Student: The target is an HNH endonuclease from Gammaproteobacteria, possibly just one domain of it: MINEPTTQKIKRPTSKKTLNELREIATSQTSEKLELKEKLQVIQYRSEAIKIYTKKRSKGYCEGCNEPAPFNTKSGPYLEVHHLTRLADGGADTPENVIALCPTCHRRVHYSTDKNTYNLTLINKAKDIEIKLQHTLDN

The starting binder is a nanobody: EVQLVESGGGLVQAGGSLRLSCVASGIRVWAANLAWYRQPPGNERDWVATIEYEDIDYADSVKGRFTVSRDNAKNTLYLQMNSLEPEDTATYYCWDEVFAIWGQGTLVTVSS

Structure prediction before any mutation:
């Protein structure tokens, strides 16, 4: 089938960030020349961007169980962002290391008897989601 | 997969009203950055309105006449068009900004 996606954007009054912009913020490099205070501000900005990115990527569904978020808030459907590899263990605030979960799935990955196996499943899901998304966004 | 399907277009006399629907699948409308655009015959697509959560913005040409709303239970975005003018004649499209997905459009013809 046919064609690259075409975006016909006429100027919008809103300055809300797109999924690509959020991804670029989250994966940006922190300059080694920045002072410590500035580095911390960049890190917080990137951390906020990855959370918004992950929730938008999820389309309002839990990425673990594929069910809709259990309820809405003023800032969107309620989902929790889980890091698949902890920052202390070498993980990062990157798109492939985060997943949006409903509260039940998020507690399963932390507290269940199958938590380690479940987390491995979630790692694979996040990779698949990002691969499919990159194909869509690169066009 | 995200899909958007518009409906509700048709022929209406000037001064009349029409409500367009955009049914979403694969995405919850409350999670989405959605917009209405329109393409008059022989012209480029023009922005009409944008909605994200509770933030709604309208093009100046439609303010006061058009209203956007959502029904989360039906996962549907609406465009209520009142006081229609012949210049509102266009194919109306629903658009999702985050994933760059368009619907197929619904034709509105406003006769004098």
């Amino acid at each position: 089938m046919i064609n690259e996606p075409t975006t016909q954007k006429i100027k919008r009054p809103t300055s809300k960030k797109t999924l690509n912009e959020l991804r670029e913020i989250a994966t940006s490099q922190t300059s080694e020349k920045l002072e410590l205070k500035e580095k911390l501000q960049v890190i917080q900005y990137r951390s906020e961007a990855i959370k918004i990115y992950t929730k938008k990527r999820s389309k309002g569904y839990c990425e673990g169980c594929n069910e809709p978020a259990p309820f809405n808030t003023k800032s969107g459907p309620y989902l929790e962002v889980h890091h698949l590899t902890r920052l202390a263990d070498g993980g990062a605030d990157t798109p492939e290391n985060v997943i949006a979960l409903c509260p039940t799935c998020h507690r399963r990955v932390h507290y269940s008897t199958d938590k380690n196996t479940y987390n491995l499943t979630l790692i694979n899901k996040a990779k698949d989601i990002e691969i499919k998304l990159q194909h869509t966004l690169d066009n | 997969e995200v899909q958007l399907v518009e409906s509700g277009g048709g022929l209406v006399q000037a001064g009349g009203s029409l409500r367009l629907s955009c049914v979403a699948s694969g995405i919850r409308v409350w999670a989405a950055n959605l917009a209405w655009y329109r393409q008059p015959p022989g012209n480029e697509r023009d922005w009409v309105a944008t909605i994200e959560y509770e933030d709604i913005d309208y093009a100046d040409s439609v303010k006061g006449r058009f209203t956007v709303s959502r029904d989360n239970a039906k996962n549907t975005l609406y465009l209520q068009m009142n006081s229609l003018e012949p210049e509102d004649t266009a194919t109306y499209y629903c658009w999702d900004e985050v994933f760059a997905i368009w619907g197929q459009g619904t034709l509105v013809t406003v006769s004098s």

Where do they meet?

Tutor: At a lysine-rich site, including the target's loop residues Ser15 to Thr18, Lys59 to Tyr61 and Asn72 to Pro77, and helical Leu19 and Lys56. The binder's CDR1 lies along Lys59 and Pro77, CDR2 forms salt bridges with Lys16 and Lys56, and CDR3 covers Leu19. Numbering is sequential along each chain, not by an antibody scheme. Structures and outcomes are computed, with each substitution's effect inferred from how a prediction model rates the interface.

Student: What happens when the binder's glycine 26 goes to alanine, glutamate 54 to histidine and phenylalanine 99 to leucine?

Tutor: Predicted affinity falls sharply against the starting design, our reference, and no reliable pose emerges. In the reference, Phe99 in CDR3 rests against the target's Leu19, Lys59 and Leu133, while the other two positions only graze the surface. Leucine may fill that greasy patch less well, but the substitutions cannot be separated.

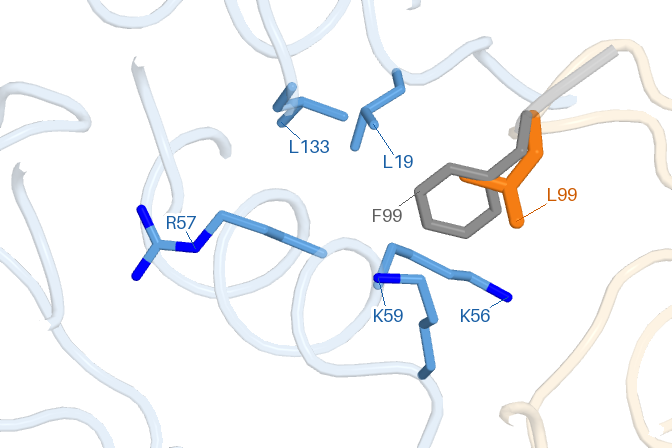
Phenylalanine 99 to leucine, overlaid on the reference pose near Leu19, Lys59 and Leu133, with the old side chain gray, the new orange and target residues blue. Here and below, any dashes link polar atoms that lie close in one sampled model; a bond that most other predictions lack is treated as absent in the text.

Student: And alanine 31 to arginine, alanine 32 to aspartate and tyrosine 53 to glutamine?

Tutor: This candidate scores far below the reference and cannot be placed confidently. Ala31 in CDR1 sits against the target's Lys59 and Pro77, where a long, positive arginine plausibly fits badly. Glutamine also removes the CDR2 ring lying over the target's Ser75 and Gly76.

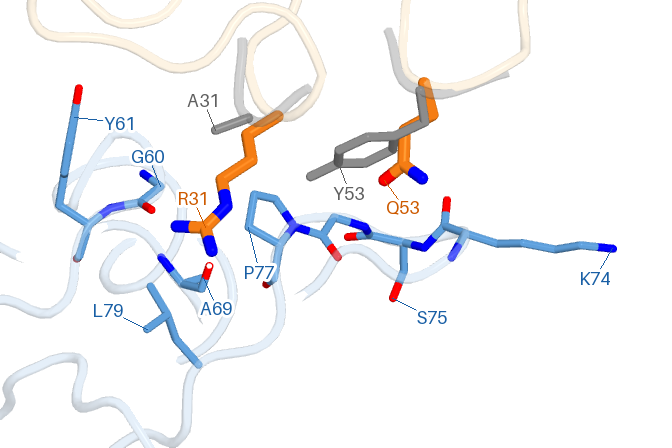
Alanine 31 to arginine and tyrosine 53 to glutamine, overlaid near the target's Ser75, Gly76 and Pro77.

Student: What about tryptophan 95 to tyrosine and valine 98 to threonine, in CDR3?

Tutor: The pair is predicted to strengthen binding and becomes the reference. Threonine, shaped like valine but more polar, keeps the contact with the target's Leu19, and neither residue at 95 touches the target consistently. The binder's Asn33 and Tyr53 actually lose hydrogen bonds to Lys56, so the contacts do not explain the gain.

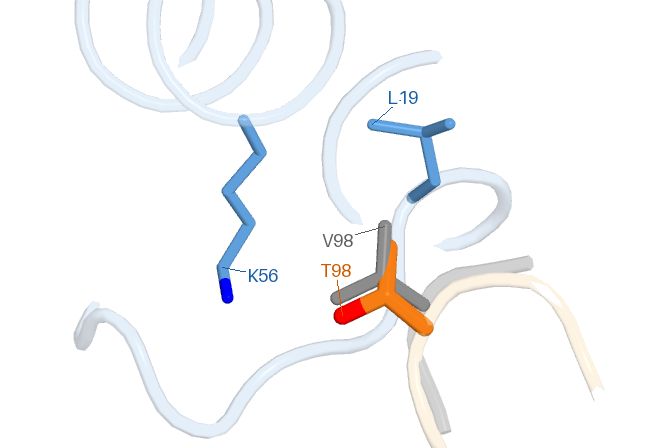
Valine 98 to threonine beside the target's Leu19 and Lys56.

Student: Arginine 28 to histidine, tryptophan 30 to tyrosine and phenylalanine 99 to glycine?

Tutor: They are predicted to be very damaging, leaving the pose uncertain. Arg28 lies against the target's Gly60 and Tyr61, and Trp30 against Asn72, Gly76 and Pro77. Both change while glycine strips away the ring covering Leu19, a plausible but unproven cause.

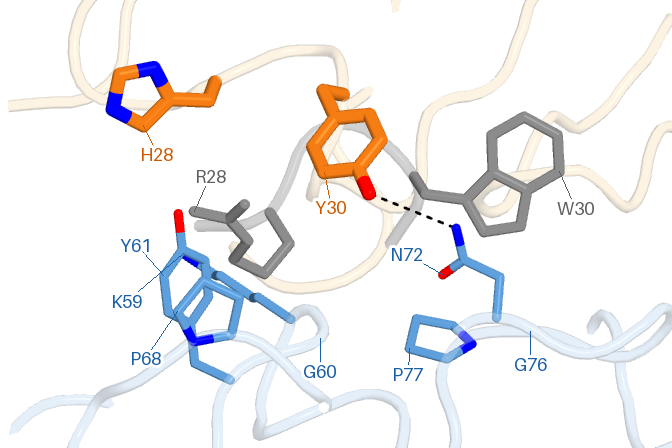
Arginine 28 to histidine and tryptophan 30 to tyrosine near the target's Tyr61, Asn72 and Pro77.

Student: How about glycine 26 to arginine with tyrosine 53 to serine?

Tutor: Predicted affinity drops steeply, with no dependable pose. Gly26 skims the target's Lys59, which could repel arginine. Serine, meanwhile, is much smaller than the tyrosine that covers Ser75 and Gly76 and hydrogen-bonds to the Ser75 backbone.

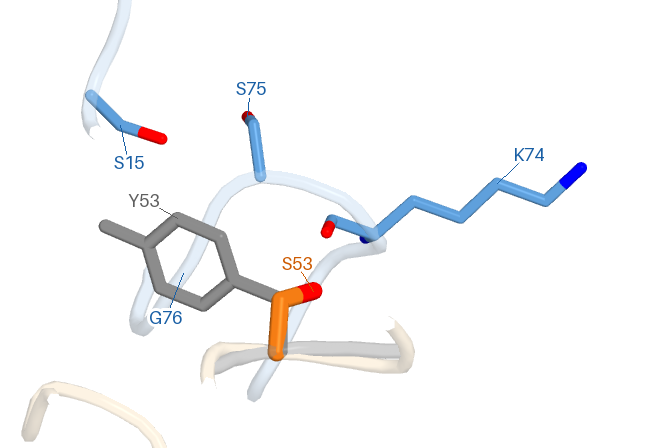
Tyrosine 53 to serine, overlaid near the target's Lys74, Ser75 and Gly76.

Student: Arginine 28 to asparagine, tyrosine 53 to phenylalanine and aspartate 55 to glutamate?

Tutor: These score well below the reference, and the placement is unresolved. Phenylalanine lacks a hydroxyl for hydrogen bonding near the target's Ser75, and asparagine offers Tyr61 less surface. Glutamate retains the charge that pairs Asp55 with the target's Lys16, making it a less obvious suspect.

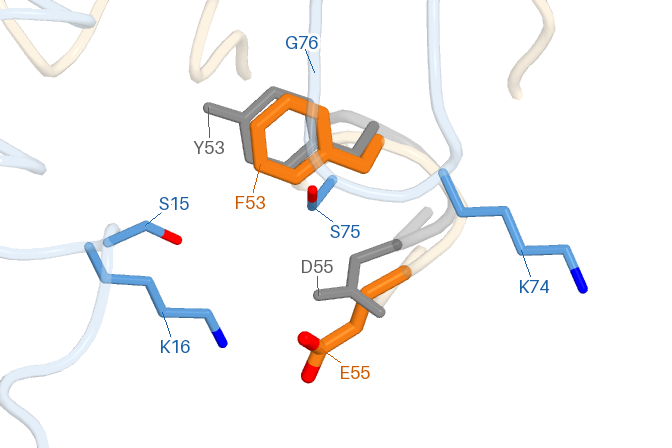
Tyrosine 53 to phenylalanine and aspartate 55 to glutamate near the target's Lys16 and Ser75.

Student: What of tyrosine 53 to glutamate and glutamate 54 to methionine?

Tutor: They are predicted to diminish binding greatly, and no convincing complex forms. The ring over the target's Gly76 disappears, as does the acid touching Lys74. Shifting the negative charge one place along apparently does not compensate.

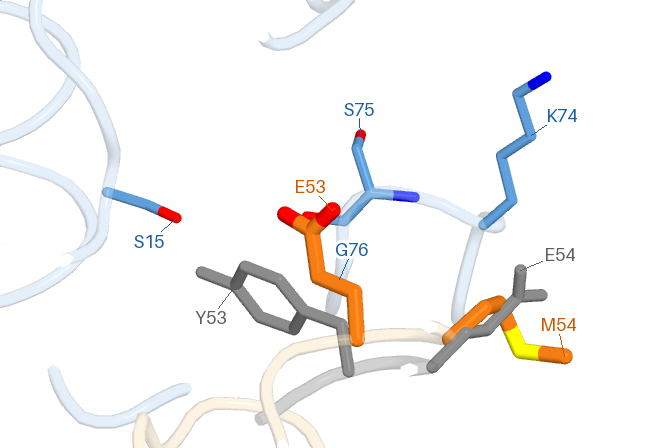
Tyrosine 53 to glutamate and glutamate 54 to methionine beside the target's Lys74 to Gly76.

Student: And arginine 28 to isoleucine with tryptophan 30 to tyrosine?

Tutor: Predicted affinity rises, and both carry into the new reference. Ile28 keeps the backbone hydrogen bond to the target's Lys59 and the contacts with Gly60 and Tyr61, and now also nestles against Lys59 and Pro68. A hydrophobic side chain may suit these surfaces better than another positive charge. Tyr30 preserves tryptophan's contacts, including a hydrogen bond to the Thr73 backbone, so it probably did not sink the earlier candidate by itself. Elsewhere, the binder's Thr98 reaches Lys56, while Ala31 leaves Lys59 and Tyr53 loses its bond to Ser75.

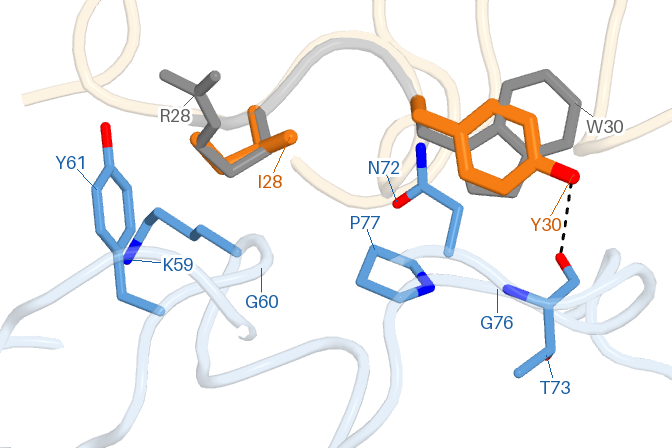
Arginine 28 to isoleucine and tryptophan 30 to tyrosine near the target's Lys59, Tyr61, Thr73 and Pro77.

Student: Glycine 26 to tyrosine and glutamate 54 to tryptophan?

Tutor: Binding is predicted to weaken severely, with no trustworthy pose. Tryptophan removes the acid beside the target's Lys74. Gly26 has little contact to lose, but glycine permits backbone shapes that CDR1 may need.

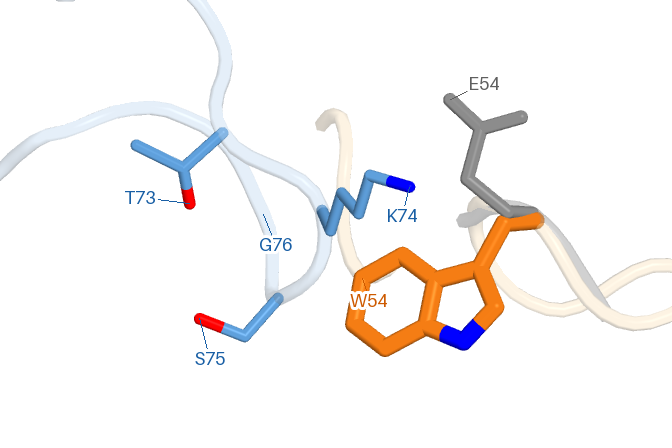
Glutamate 54 to tryptophan, overlaid beside the target's Lys74.

Student: What about tyrosine 53 to serine with aspartate 57 to serine?

Tutor: The candidate scores below the reference, though it still has a pose. Ser53 hydrogen-bonds to the target's Lys74 backbone but gives up the contacts with Ser75 and Gly76, while position 57 loses a faint touch on Lys16. One new bond seems a poor exchange for the ring.

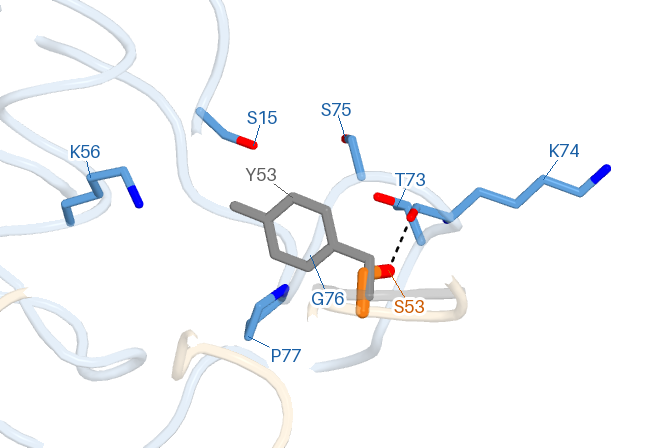
Tyrosine 53 to serine beside the target's Lys74, Ser75 and Gly76.

Student: Alanine 31 to tyrosine and threonine 98 to tyrosine?

Tutor: They are predicted to be highly damaging, and the binder has no settled position. Ala31 meets the target's Pro77, and Thr98 meets Leu19 and Lys56. Either spot may lack room for a ring.

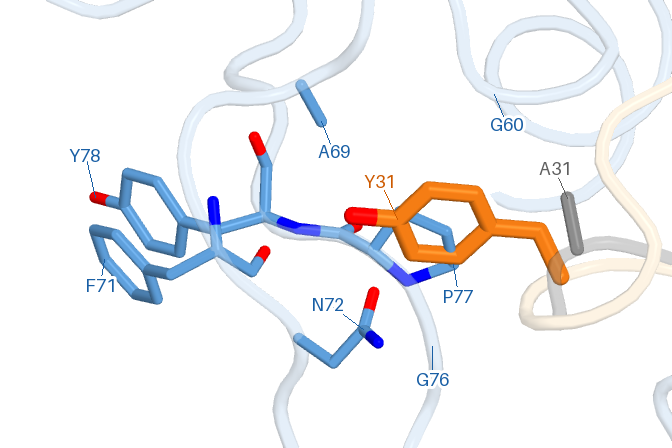
Alanine 31 to tyrosine, overlaid near the target's Gly76 and Pro77.

Student: Glycine 26 to tyrosine with tyrosine 30 to phenylalanine?

Tutor: Predicted affinity falls a long way, and the pose is doubtful. Phenylalanine has no side-chain donor for the target's Thr73 backbone, unlike tyrosine or tryptophan. Replacing Gly26 could equally be responsible.

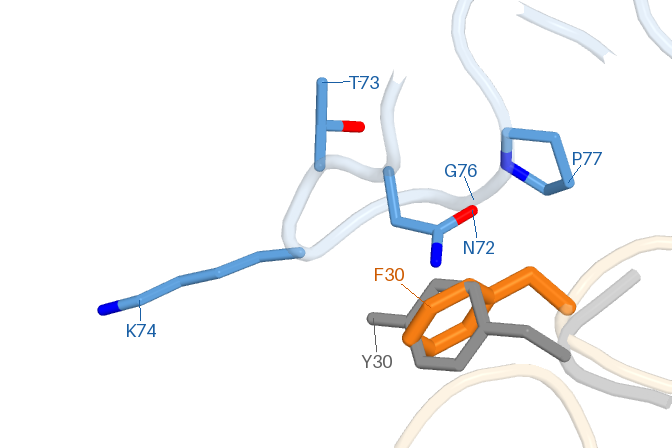
Tyrosine 30 to phenylalanine near the target's Asn72, Thr73 and Pro77.

Student: Isoleucine 27 to aspartate and tyrosine 53 to histidine?

Tutor: This pair scores far below the reference, without a credible pose. Aspartate might seem a match for the target's Lys59, but Ile27 probably relies on that lysine's hydrocarbon stem. Histidine also offers Ser75 and Gly76 a smaller ring.

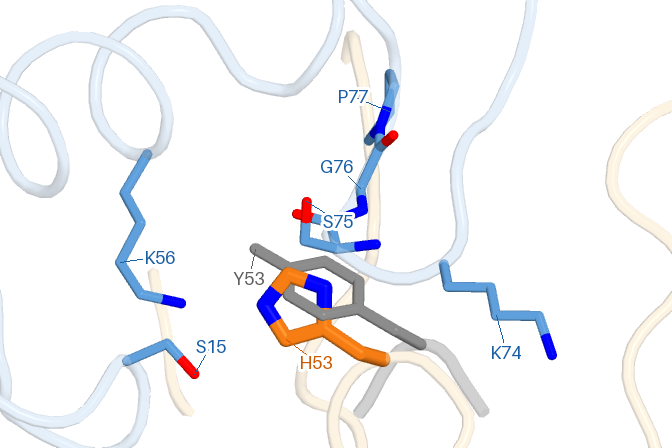
Tyrosine 53 to histidine, overlaid near the target's Ser75 and Gly76.

Student: Aspartate 55 to glutamate, glutamate 97 to asparagine and alanine 100 to glutamate?

Tutor: Together they are predicted to boost binding, and all enter the reference. Asp55 has no lasting contact in the outgoing reference, whereas the longer Glu55 forms a salt bridge with the target's Lys16. Glu100 reaches Thr18, and Asn97 only brushes Lys16 and Thr18. Hydrogen bonds also appear from the binder's Tyr53 and Ala31 backbone to Lys56, and between the backbones of Thr98 and Leu19. No single substitution can claim the credit.

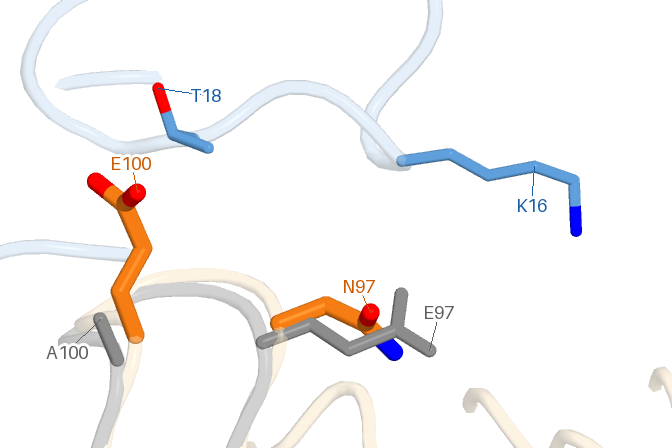
Glutamate 97 to asparagine and alanine 100 to glutamate near the target's Lys16 and Thr18.

Student: Isoleucine 28 to phenylalanine and glutamate 100 to tyrosine?

Tutor: A large loss of affinity is predicted, with no clear pose. Phenylalanine may be too bulky for isoleucine's place by the target's Tyr61 and Pro68, and tyrosine replaces the acid at Thr18, on a positively charged stretch.

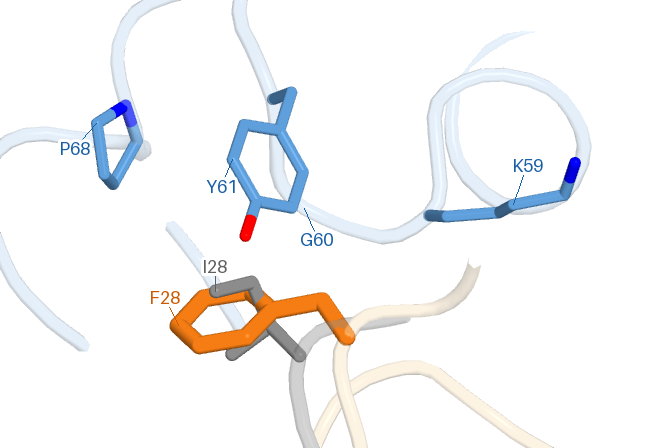
Isoleucine 28 to phenylalanine near the target's Lys59, Tyr61 and Pro68.

Student: And tyrosine 30 to phenylalanine with glutamate 52 to glycine?

Tutor: These are predicted to weaken binding markedly, and the placement becomes unreliable. Glu52 in CDR2 forms a salt bridge with the target's Lys56 and a hydrogen bond with Ser15. Glycine can supply neither side-chain interaction, and phenylalanine again lacks the hydroxyl for Thr73.

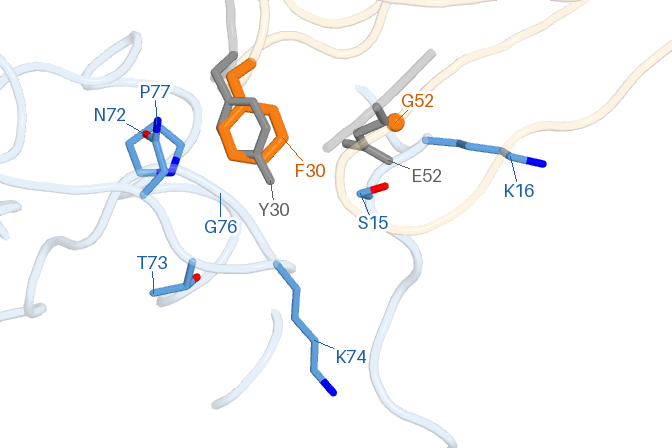
Tyrosine 30 to phenylalanine and glutamate 52 to glycine near the target's Ser15 and Thr73.

Student: Which design comes out best?

Tutor: The one carrying Ile28, Tyr30, Glu55, Tyr95, Asn97, Thr98 and Glu100. It scores far above the start, with a confidently predicted interface: EVQLVESGGGLVQAGGSLRLSCVASGIIVYAANLAWYRQPPGNERDWVATIEYEEIDYADSVKGRFTVSRDNAKNTLYLQMNSLEPEDTATYYCYDNTFEIWGQGTLVTVSS

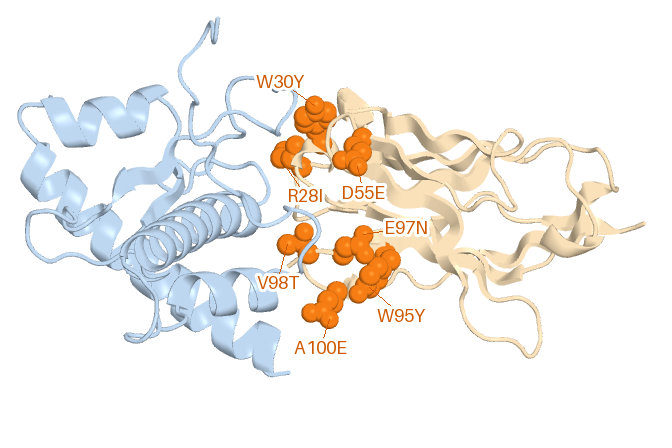
The final complex, with the target pale blue, the binder pale orange and substituted side chains as orange spheres.

Student: What does this target want from a binder?

Tutor: Since substitutions come in groups, the lessons are inferences. In CDR1, the predictions favor isoleucines at 27 and 28 along the target's Lys59 to Tyr61, a hydrogen-bonding aromatic at 30 by Thr73, and a small residue at 31 against Pro77. In CDR2, they favor tyrosine at 53 over Ser75 and Gly76, with acids at 52, 54 and 55 facing Lys56, Lys74 and Lys16. In CDR3, they favor a compact residue at 98 and phenylalanine at 99 against Leu19, with glutamate at 100 by Thr18. They disfavor candidates that replace the binder's Gly26, Tyr53 or Phe99, remove the acids at 52 or 54, or put bulky side chains at 31 or 98.